Interviewer: The target is baculoviral IAP repeat-containing protein 5 from Lygus hesperus: MEMSFNLGHPANRLVSFKRHKWIHKEDAPCSPLEMAKAGFVATRKDCAVCHYCKKELDYWEAVDVPWNEHKAHNPECPFVKYYATPPDQVLVIDALRLEKDRLIYQAELEHKKNAAEIEKQREAIRAAMEARGKHGKSKKKA

The starting binder is a 114-residue nanobody: QVQLQESGGGLVQAGGSLRLSCAASGSDISEDIVGWYRQAPGKQREFVAISWGSSGLYAGSVKGRFTISRDNAKNTVYLQMNSLEPEDTAVYYCNVYDPDGQYWGQGTQVTVSA

Folding the sequences together gives this model.
């Protein structure tokens, strides 16, 4: 498995917390290791994103339990649905199944984004047509 | 710059134990992420164990048999390998992560005979 590009591997997620100088120490519930085990990748000193669902959580406090926060903020995340508790080992079959689920989840997110953008465009067109109608009626000259 | 030297490898029969050592020089690694990886002939390097502080994470194939540890006073990382199997035969590498990259040792050969 290519370590430098594979954030499905928790060791690679753990390194991100060193790189971004995560502010919570090893003895806190919100430690780098517990964050990595819960699926998170650090993006700033107190902000992290889940590799699988892309949910971003910030303003982490030392007492936060990463697994509980992840489940509470996105119970539909494929990583949270796959495991009952934060995994403490790396198995190849689990990594393959989770990569499949991650790709499916990302495709569903992209579809929802595209559908929302189409509806936003339809509403803008409808509003513009109504504005022209109102403008025409209000300019009546006798 | 961190320089890493592995030792403790060798030939052991199945069911036996070995302890690998990884001595670091050039920098204090007590607060660094440290790990062990292995590479069997014809295979890609694979993850074995990683640690930050007192906690560790292991590959499923070695969980319960291998233990990563460190002695910060000696600036040294260890891998205790118990219940060894022929499938554990590989060159074992330690590594240390820091903000600017990874540092690798030259590796130590472990051979487990049936």
């Amino acid at each position: 498995m290519e370590m430098s590009f594979n954030l499905g591997h928790p060791a690679n997620r753990l390194v991100s917390f060193k790189r971004h100088k995560w502010i919570h120490k090893e003895d806190a519930p919100c430690s780098p290791l517990e964050m990595a085990k819960a699926g998170f990748v650090a993006t700033r000193k107190d902000c992290a994103v889940c590799h699988y669902c892309k949910k971003e959580l910030d303003y982490w406090e030392a007492v936060d339990v990463p697994w509980n926060e992840h489940k509470a903020h996105n119970p539909e995340c494929p990583f949270v649905k796959y495991y009952a508790t934060p995994p403490d080992q790396v198995l190849v079959i689990d990594a393959l199944r989770l990569e499949k689920d991650r790709l499916i989840y990302q495709a569903e997110l992209e579809h929802k984004k595209n559908a929302a953008e189409i509806e936003k465009q339809r509403e803008a067109i409808r509003a513009a047509m109504e504005a022209r109608g109102k403008h025409g009626k209000s300019k009546k000259k006798a | 710059q961190v320089q890493l030297q592995e030792s403790g490898g060798g030939l052991v029969q199945a069911g036996g134990s070995l302890r690998l050592s990884c001595a670091a020089s050039g920098s204090d690694i007590s607060e660094d992420i440290v790990g062990w990886y292995r590479q069997a002939p014809g295979k890609q390097r694979e993850f074995v164990a990683i640690s930050w502080g007192s906690s560790g994470l292991y590959a499923g194939s070695v969980k319960g048999r291998f233990t990563i540890s460190r002695d910060n006073a000696k600036n040294t990382v260890y891998l205790q390998m118990n219940s060894l199997e022929p499938e554990d035969t590989a060159v074992y590498y330690c590594n240390v992560y820091d903000p600017d990259g990874q540092y690798w040792g030259q590796g130590t050969q472990v051979t487990v005979s049936a």

Where do they meet?

Designer: Numbering each chain sequentially, without an antibody scheme, the nanobody's I33, I50, W52 and Y97 cover a helical patch formed by target A11, L14, V15 and K18. Binder D32 makes a salt bridge with that lysine. Meanwhile, CDR2 and the adjoining framework run along the target loop from D88 to V90. All these structures and binding outcomes are model predictions, so experiments might show something different.

Interviewer: I'm curious whether W52D leaves the target bound more firmly than the starting design does.

Designer: Yes, more firmly, by prediction. The CDR2 tryptophan lies against target L14, F17, K18 and P32. Aspartate instead meets target E26 and L33 and hydrogen-bonds to the L33 backbone, while binder D32 loses its salt bridge. A small polar group that can engage the backbone may suit this spot better than a broad ring. This mutant becomes the parent, the design on which further substitutions are made.

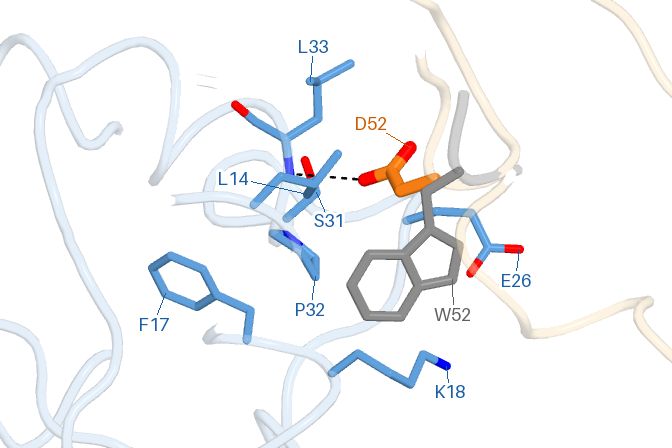
W52D, with the old side chain in gray, the new one in orange, and target residues including L14, K18, E26 and L33 in blue. Dashes in these pictures mark polar contacts in a single prediction; the text counts only contacts that most of the models share.

Interviewer: Does G101N+Q102E cost us anything in binding?

Designer: No, it gains predicted binding, and both substitutions carry forward. Neither CDR3 position touches the target steadily, before or after. Elsewhere, binder D32 recovers its salt bridge with target K18, and binder I33 loses touch with target V15. These contacts don't clearly explain the gain, and neither substitution can be credited alone.

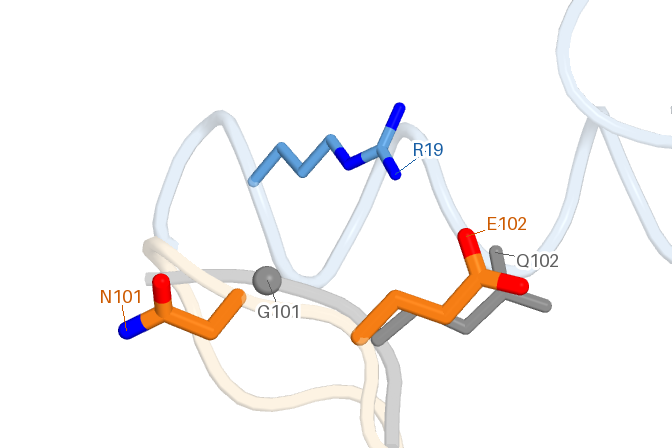
G101N+Q102E, shown with target R19.

Interviewer: Is binding gained or reduced with E31D?

Designer: Neither; computed binding is about the same, so the parent stays. This CDR1 residue hydrogen-bonds to target K18 through its own backbone, and shortening the acidic side chain by one carbon leaves that bond in place.

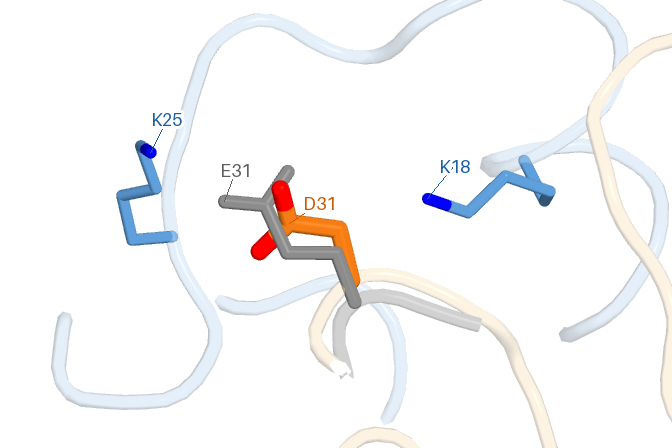
E31D, shown with target K18 and K25.

Interviewer: How should Y97N be ranked against the parent?

Designer: Above it in predicted binding, making it the new parent. Tyrosine in this CDR3 position rests on target V15. Asparagine keeps that contact and adds a hydrogen bond to target R19, which also bonds to the backbones of binder D98 and N101. The smaller amide seems to let the loop settle around the arginine, whose side chain can donate several hydrogen bonds. That apparently outweighs losing binder D32's salt bridge and binder S54's hydrogen bond to target E26.

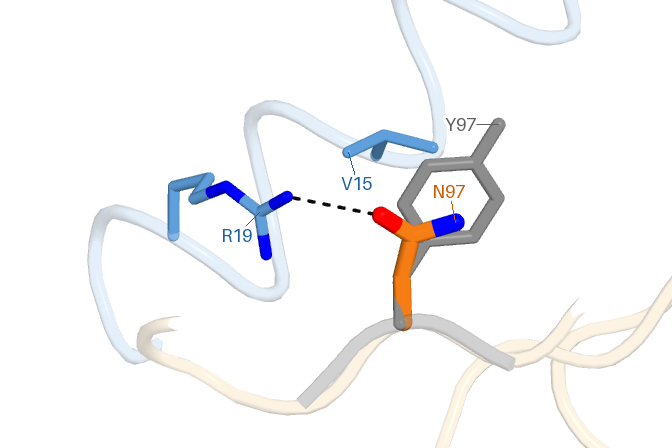
Y97N, shown with target V15 and R19.

Interviewer: Does D52R hold the target more firmly than the parent does?

Designer: No, it is predicted to bind far less firmly, and D52 stays. The parent's aspartate fits among target L14, E26 and L33, bonded to the L33 backbone. The mutant cannot be placed reliably on the target, so its contacts are unknown. A long, positive side chain plausibly neither fits that space nor replaces aspartate as a hydrogen-bond acceptor.

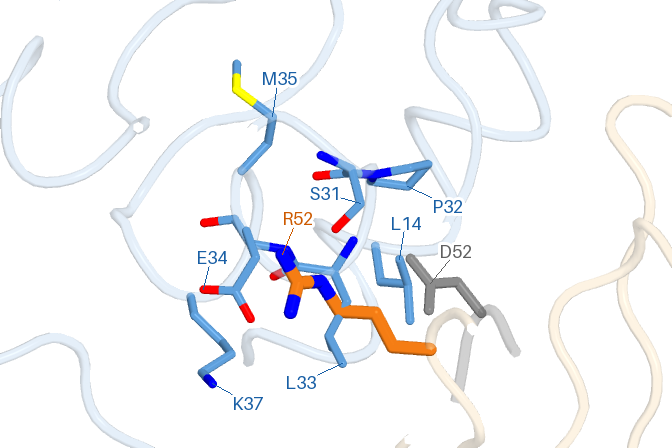
D52R laid onto the parent's pose, with target residues including L14, P32, L33 and E34.

Interviewer: Is there any binding cost to E31P?

Designer: No cost; modelled binding holds, and the parent is kept. Proline preserves the backbone hydrogen bond to target K18, and binder S54 regains its bond to the target E26 backbone. With glutamate, aspartate and proline faring alike, the charge at position 31 appears to matter little.

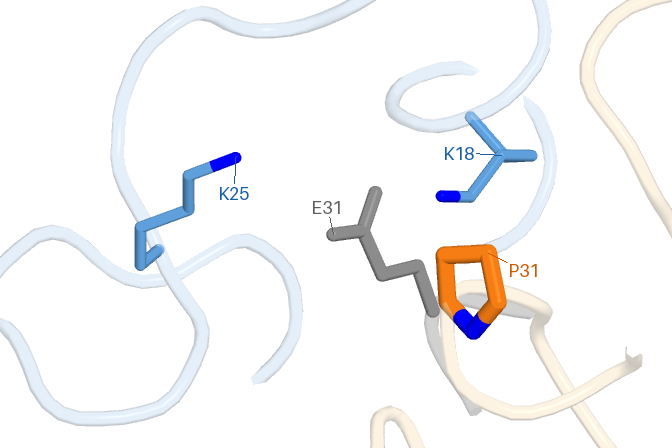
E31P, shown with target K18 and K25.

Interviewer: Is binding gained or reduced with N97W?

Designer: Reduced, in the prediction, so N97 remains. Tryptophan still leans on target V15, but the hydrogen bonds to target R19 vanish, both from position 97 and from the backbones of binder D98 and N101. Like the original tyrosine, a large aromatic ring seems to cover the valine without letting the loop engage the arginine.

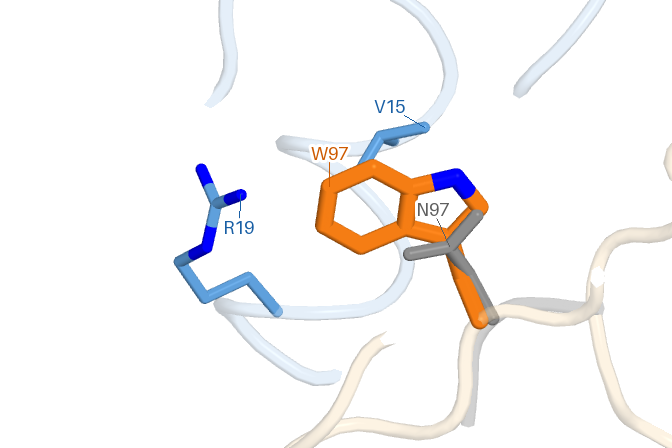
N97W, shown with target V15 and R19.

Interviewer: Where does G56L rank against the parent?

Designer: Far below it in predicted binding, so glycine stays. This CDR2 glycine only grazes target L33. With leucine, the backbone at 56 hydrogen-bonds to target K37, binder S55 meets target L33 and bonds to target E34, and binder S54 bonds to target E26. Those added contacts don't explain the drop. Glycine may permit a loop shape that is strained with leucine, but that is an inference.

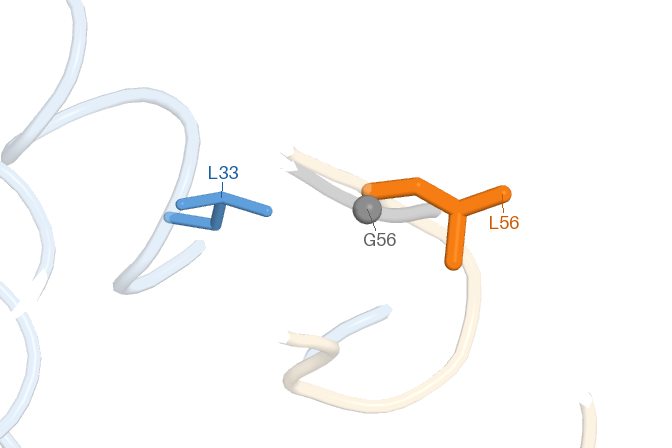
G56L, shown with target L33.

Interviewer: I wonder whether S54R+N101A leaves the target bound more firmly.

Designer: No, about as firmly, by prediction, and neither substitution is kept. In CDR2, arginine retains serine's contact with target E26 and reaches target D27, though it forms no salt bridge with either acid. In CDR3, position 101 loses its backbone bond to target R19 and only brushes it. That bond may be dispensable, or the two changes may offset each other.

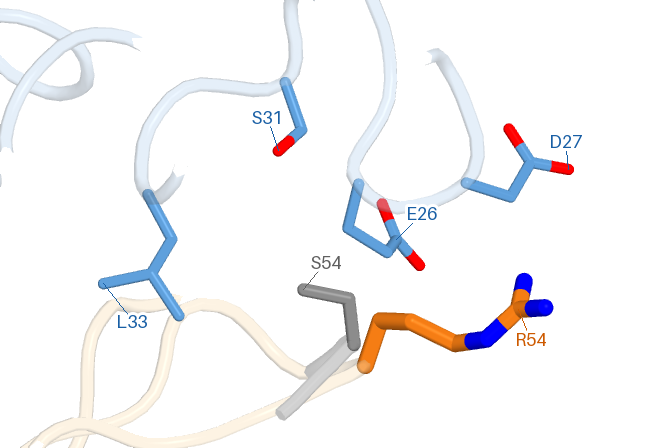
S54R, shown with target E26, D27, S31 and L33.

Interviewer: Does A59V+D98S cost us any binding?

Designer: No, predicted binding holds, and the parent is unchanged. At CDR2 position 59, valine makes only glancing contact with target V90, as alanine does. In CDR3, serine keeps the backbone bond that aspartate makes to target R19, which suggests that this bond needs no negative charge at 98. Binder S54 also regains its bond to target E26, without evident benefit.

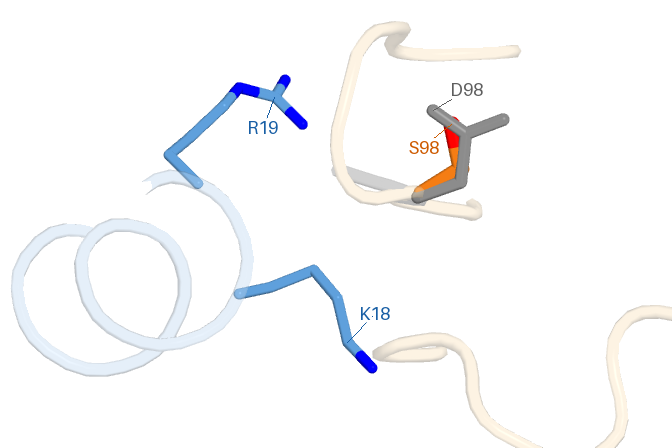
D98S, shown with target K18 and R19.

Interviewer: With S54V, is binding gained or reduced?

Designer: Neither; it is computed to be about the same, so serine stays. Valine touches target D27 as well as E26, while binder D52 loses its hydrogen bond to the target L33 backbone. The extra contact may compensate, or that bond may be only part of why aspartate suits position 52.

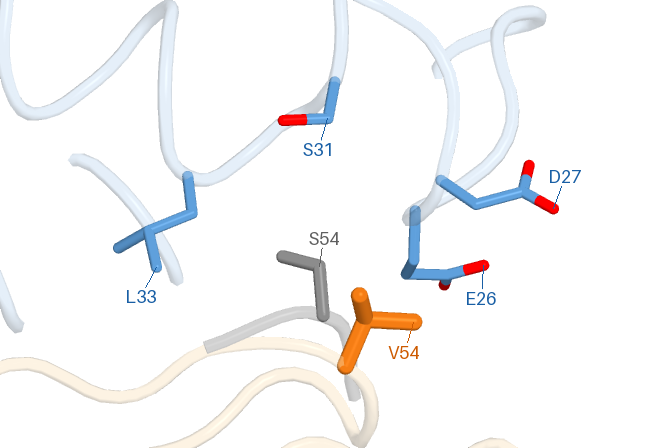
S54V, shown with target E26, D27, S31 and L33.

Interviewer: How should D100E be ranked against the parent?

Designer: Level with it in expected binding, and it isn't carried forward. The CDR3 aspartate skims target R19, and the longer glutamate skims target K21 too, without forming a salt bridge to either. Binder S54's bond to target E26 returns. Merely bringing an acid near basic residues seems to add little.

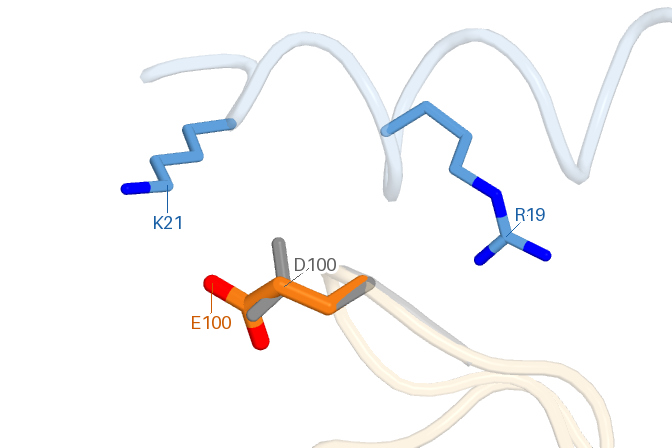
D100E, shown with target R19 and K21.

Interviewer: Is the target held more firmly with P99D?

Designer: No, just about as firmly in the model, so the parent stands. This CDR3 proline lies against target K18 and K21. Aspartate keeps the K21 contact and forms a salt bridge with K18, as binder D32 now does too, but binder N101 loses its bond to target R19. The changes may cancel, and exposed salt bridges often yield little because both charges already interact well with water.

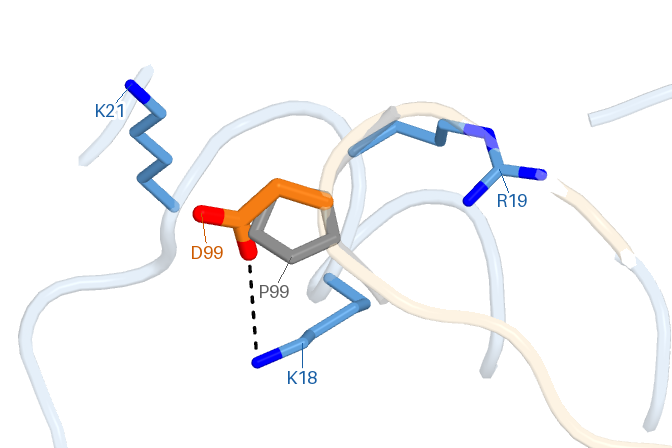
P99D, shown with target K18, R19 and K21.

Interviewer: Does N97T cost anything in binding?

Designer: Yes, predicted binding weakens, and asparagine is retained. Threonine still touches target V15 but makes no hydrogen bond to target R19. The arginine also loses the backbone of binder N101 while picking up those of binder P99 and D100. These replacements apparently don't make up for asparagine's own bond, which tyrosine and tryptophan also lack, so being small and polar seems insufficient here.

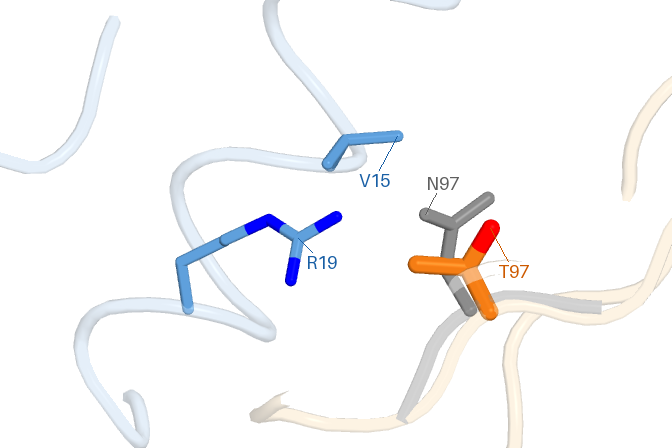
N97T, shown with target V15 and R19.

Interviewer: Is binding gained or reduced with S55D?

Designer: Neither; the prediction is essentially unchanged, and so is the parent. Serine and aspartate both scarcely reach target L33, so this CDR2 position probably lies too near the rim of the interface for the added charge to count.

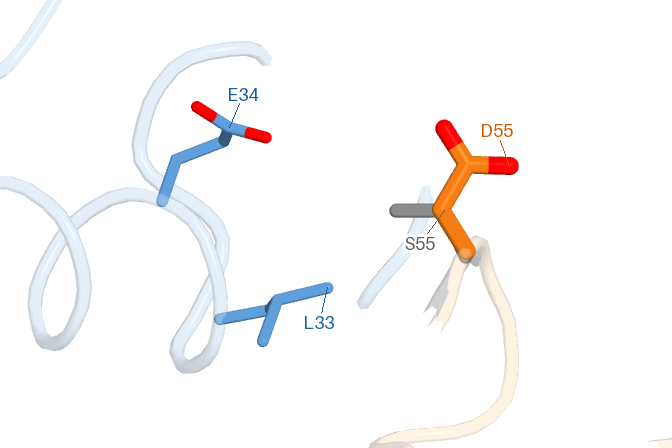
S55D, shown with target L33 and E34.

Interviewer: Which design comes out best overall?

Designer: The one carrying W52D+Y97N+G101N+Q102E. It is predicted to bind far better than the starting nanobody, with a confidently modelled interface. Its sequence is: QVQLQESGGGLVQAGGSLRLSCAASGSDISEDIVGWYRQAPGKQREFVAISDGSSGLYAGSVKGRFTISRDNAKNTVYLQMNSLEPEDTAVYYCNVNDPDNEYWGQGTQVTVSA

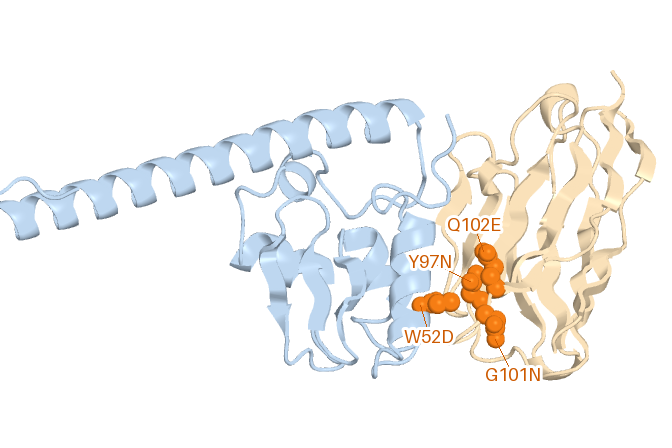
The whole final complex, with the target in pale blue, the binder in pale orange, and the side chains of W52D+Y97N+G101N+Q102E as orange spheres.

Interviewer: What does this target want from a binder?

Designer: The predictions favor compact, well-placed polar side chains at two binder positions. One is aspartate at 52, tucked among target L14, E26 and L33. The other is asparagine at 97, resting on target V15 and hydrogen-bonding to target R19 alongside the CDR3 backbone. They also favor binder N101 and E102 as a pair, for unclear reasons.

The hydrophobic part of the modelled interface comes from binder I33, F47, I50 and L57, which between them cover target H9, P10, A11, L14 and V90. Binder Y58 and G60 pair backbone to backbone with target V90, and binder K63 forms a salt bridge with target D88. No mutant alters these positions, so their importance is inferred from the structure alone.

Binder positions 31, 54, 55, 59, 98, 99 and 100 tolerate the substitutions tried, and neither extra rim contacts nor added salt bridges to target K18 reliably improve predicted binding. The predictions argue against tryptophan and especially arginine at 52, against aromatic rings or threonine at 97, and strongly against trading the glycine at 56 for leucine.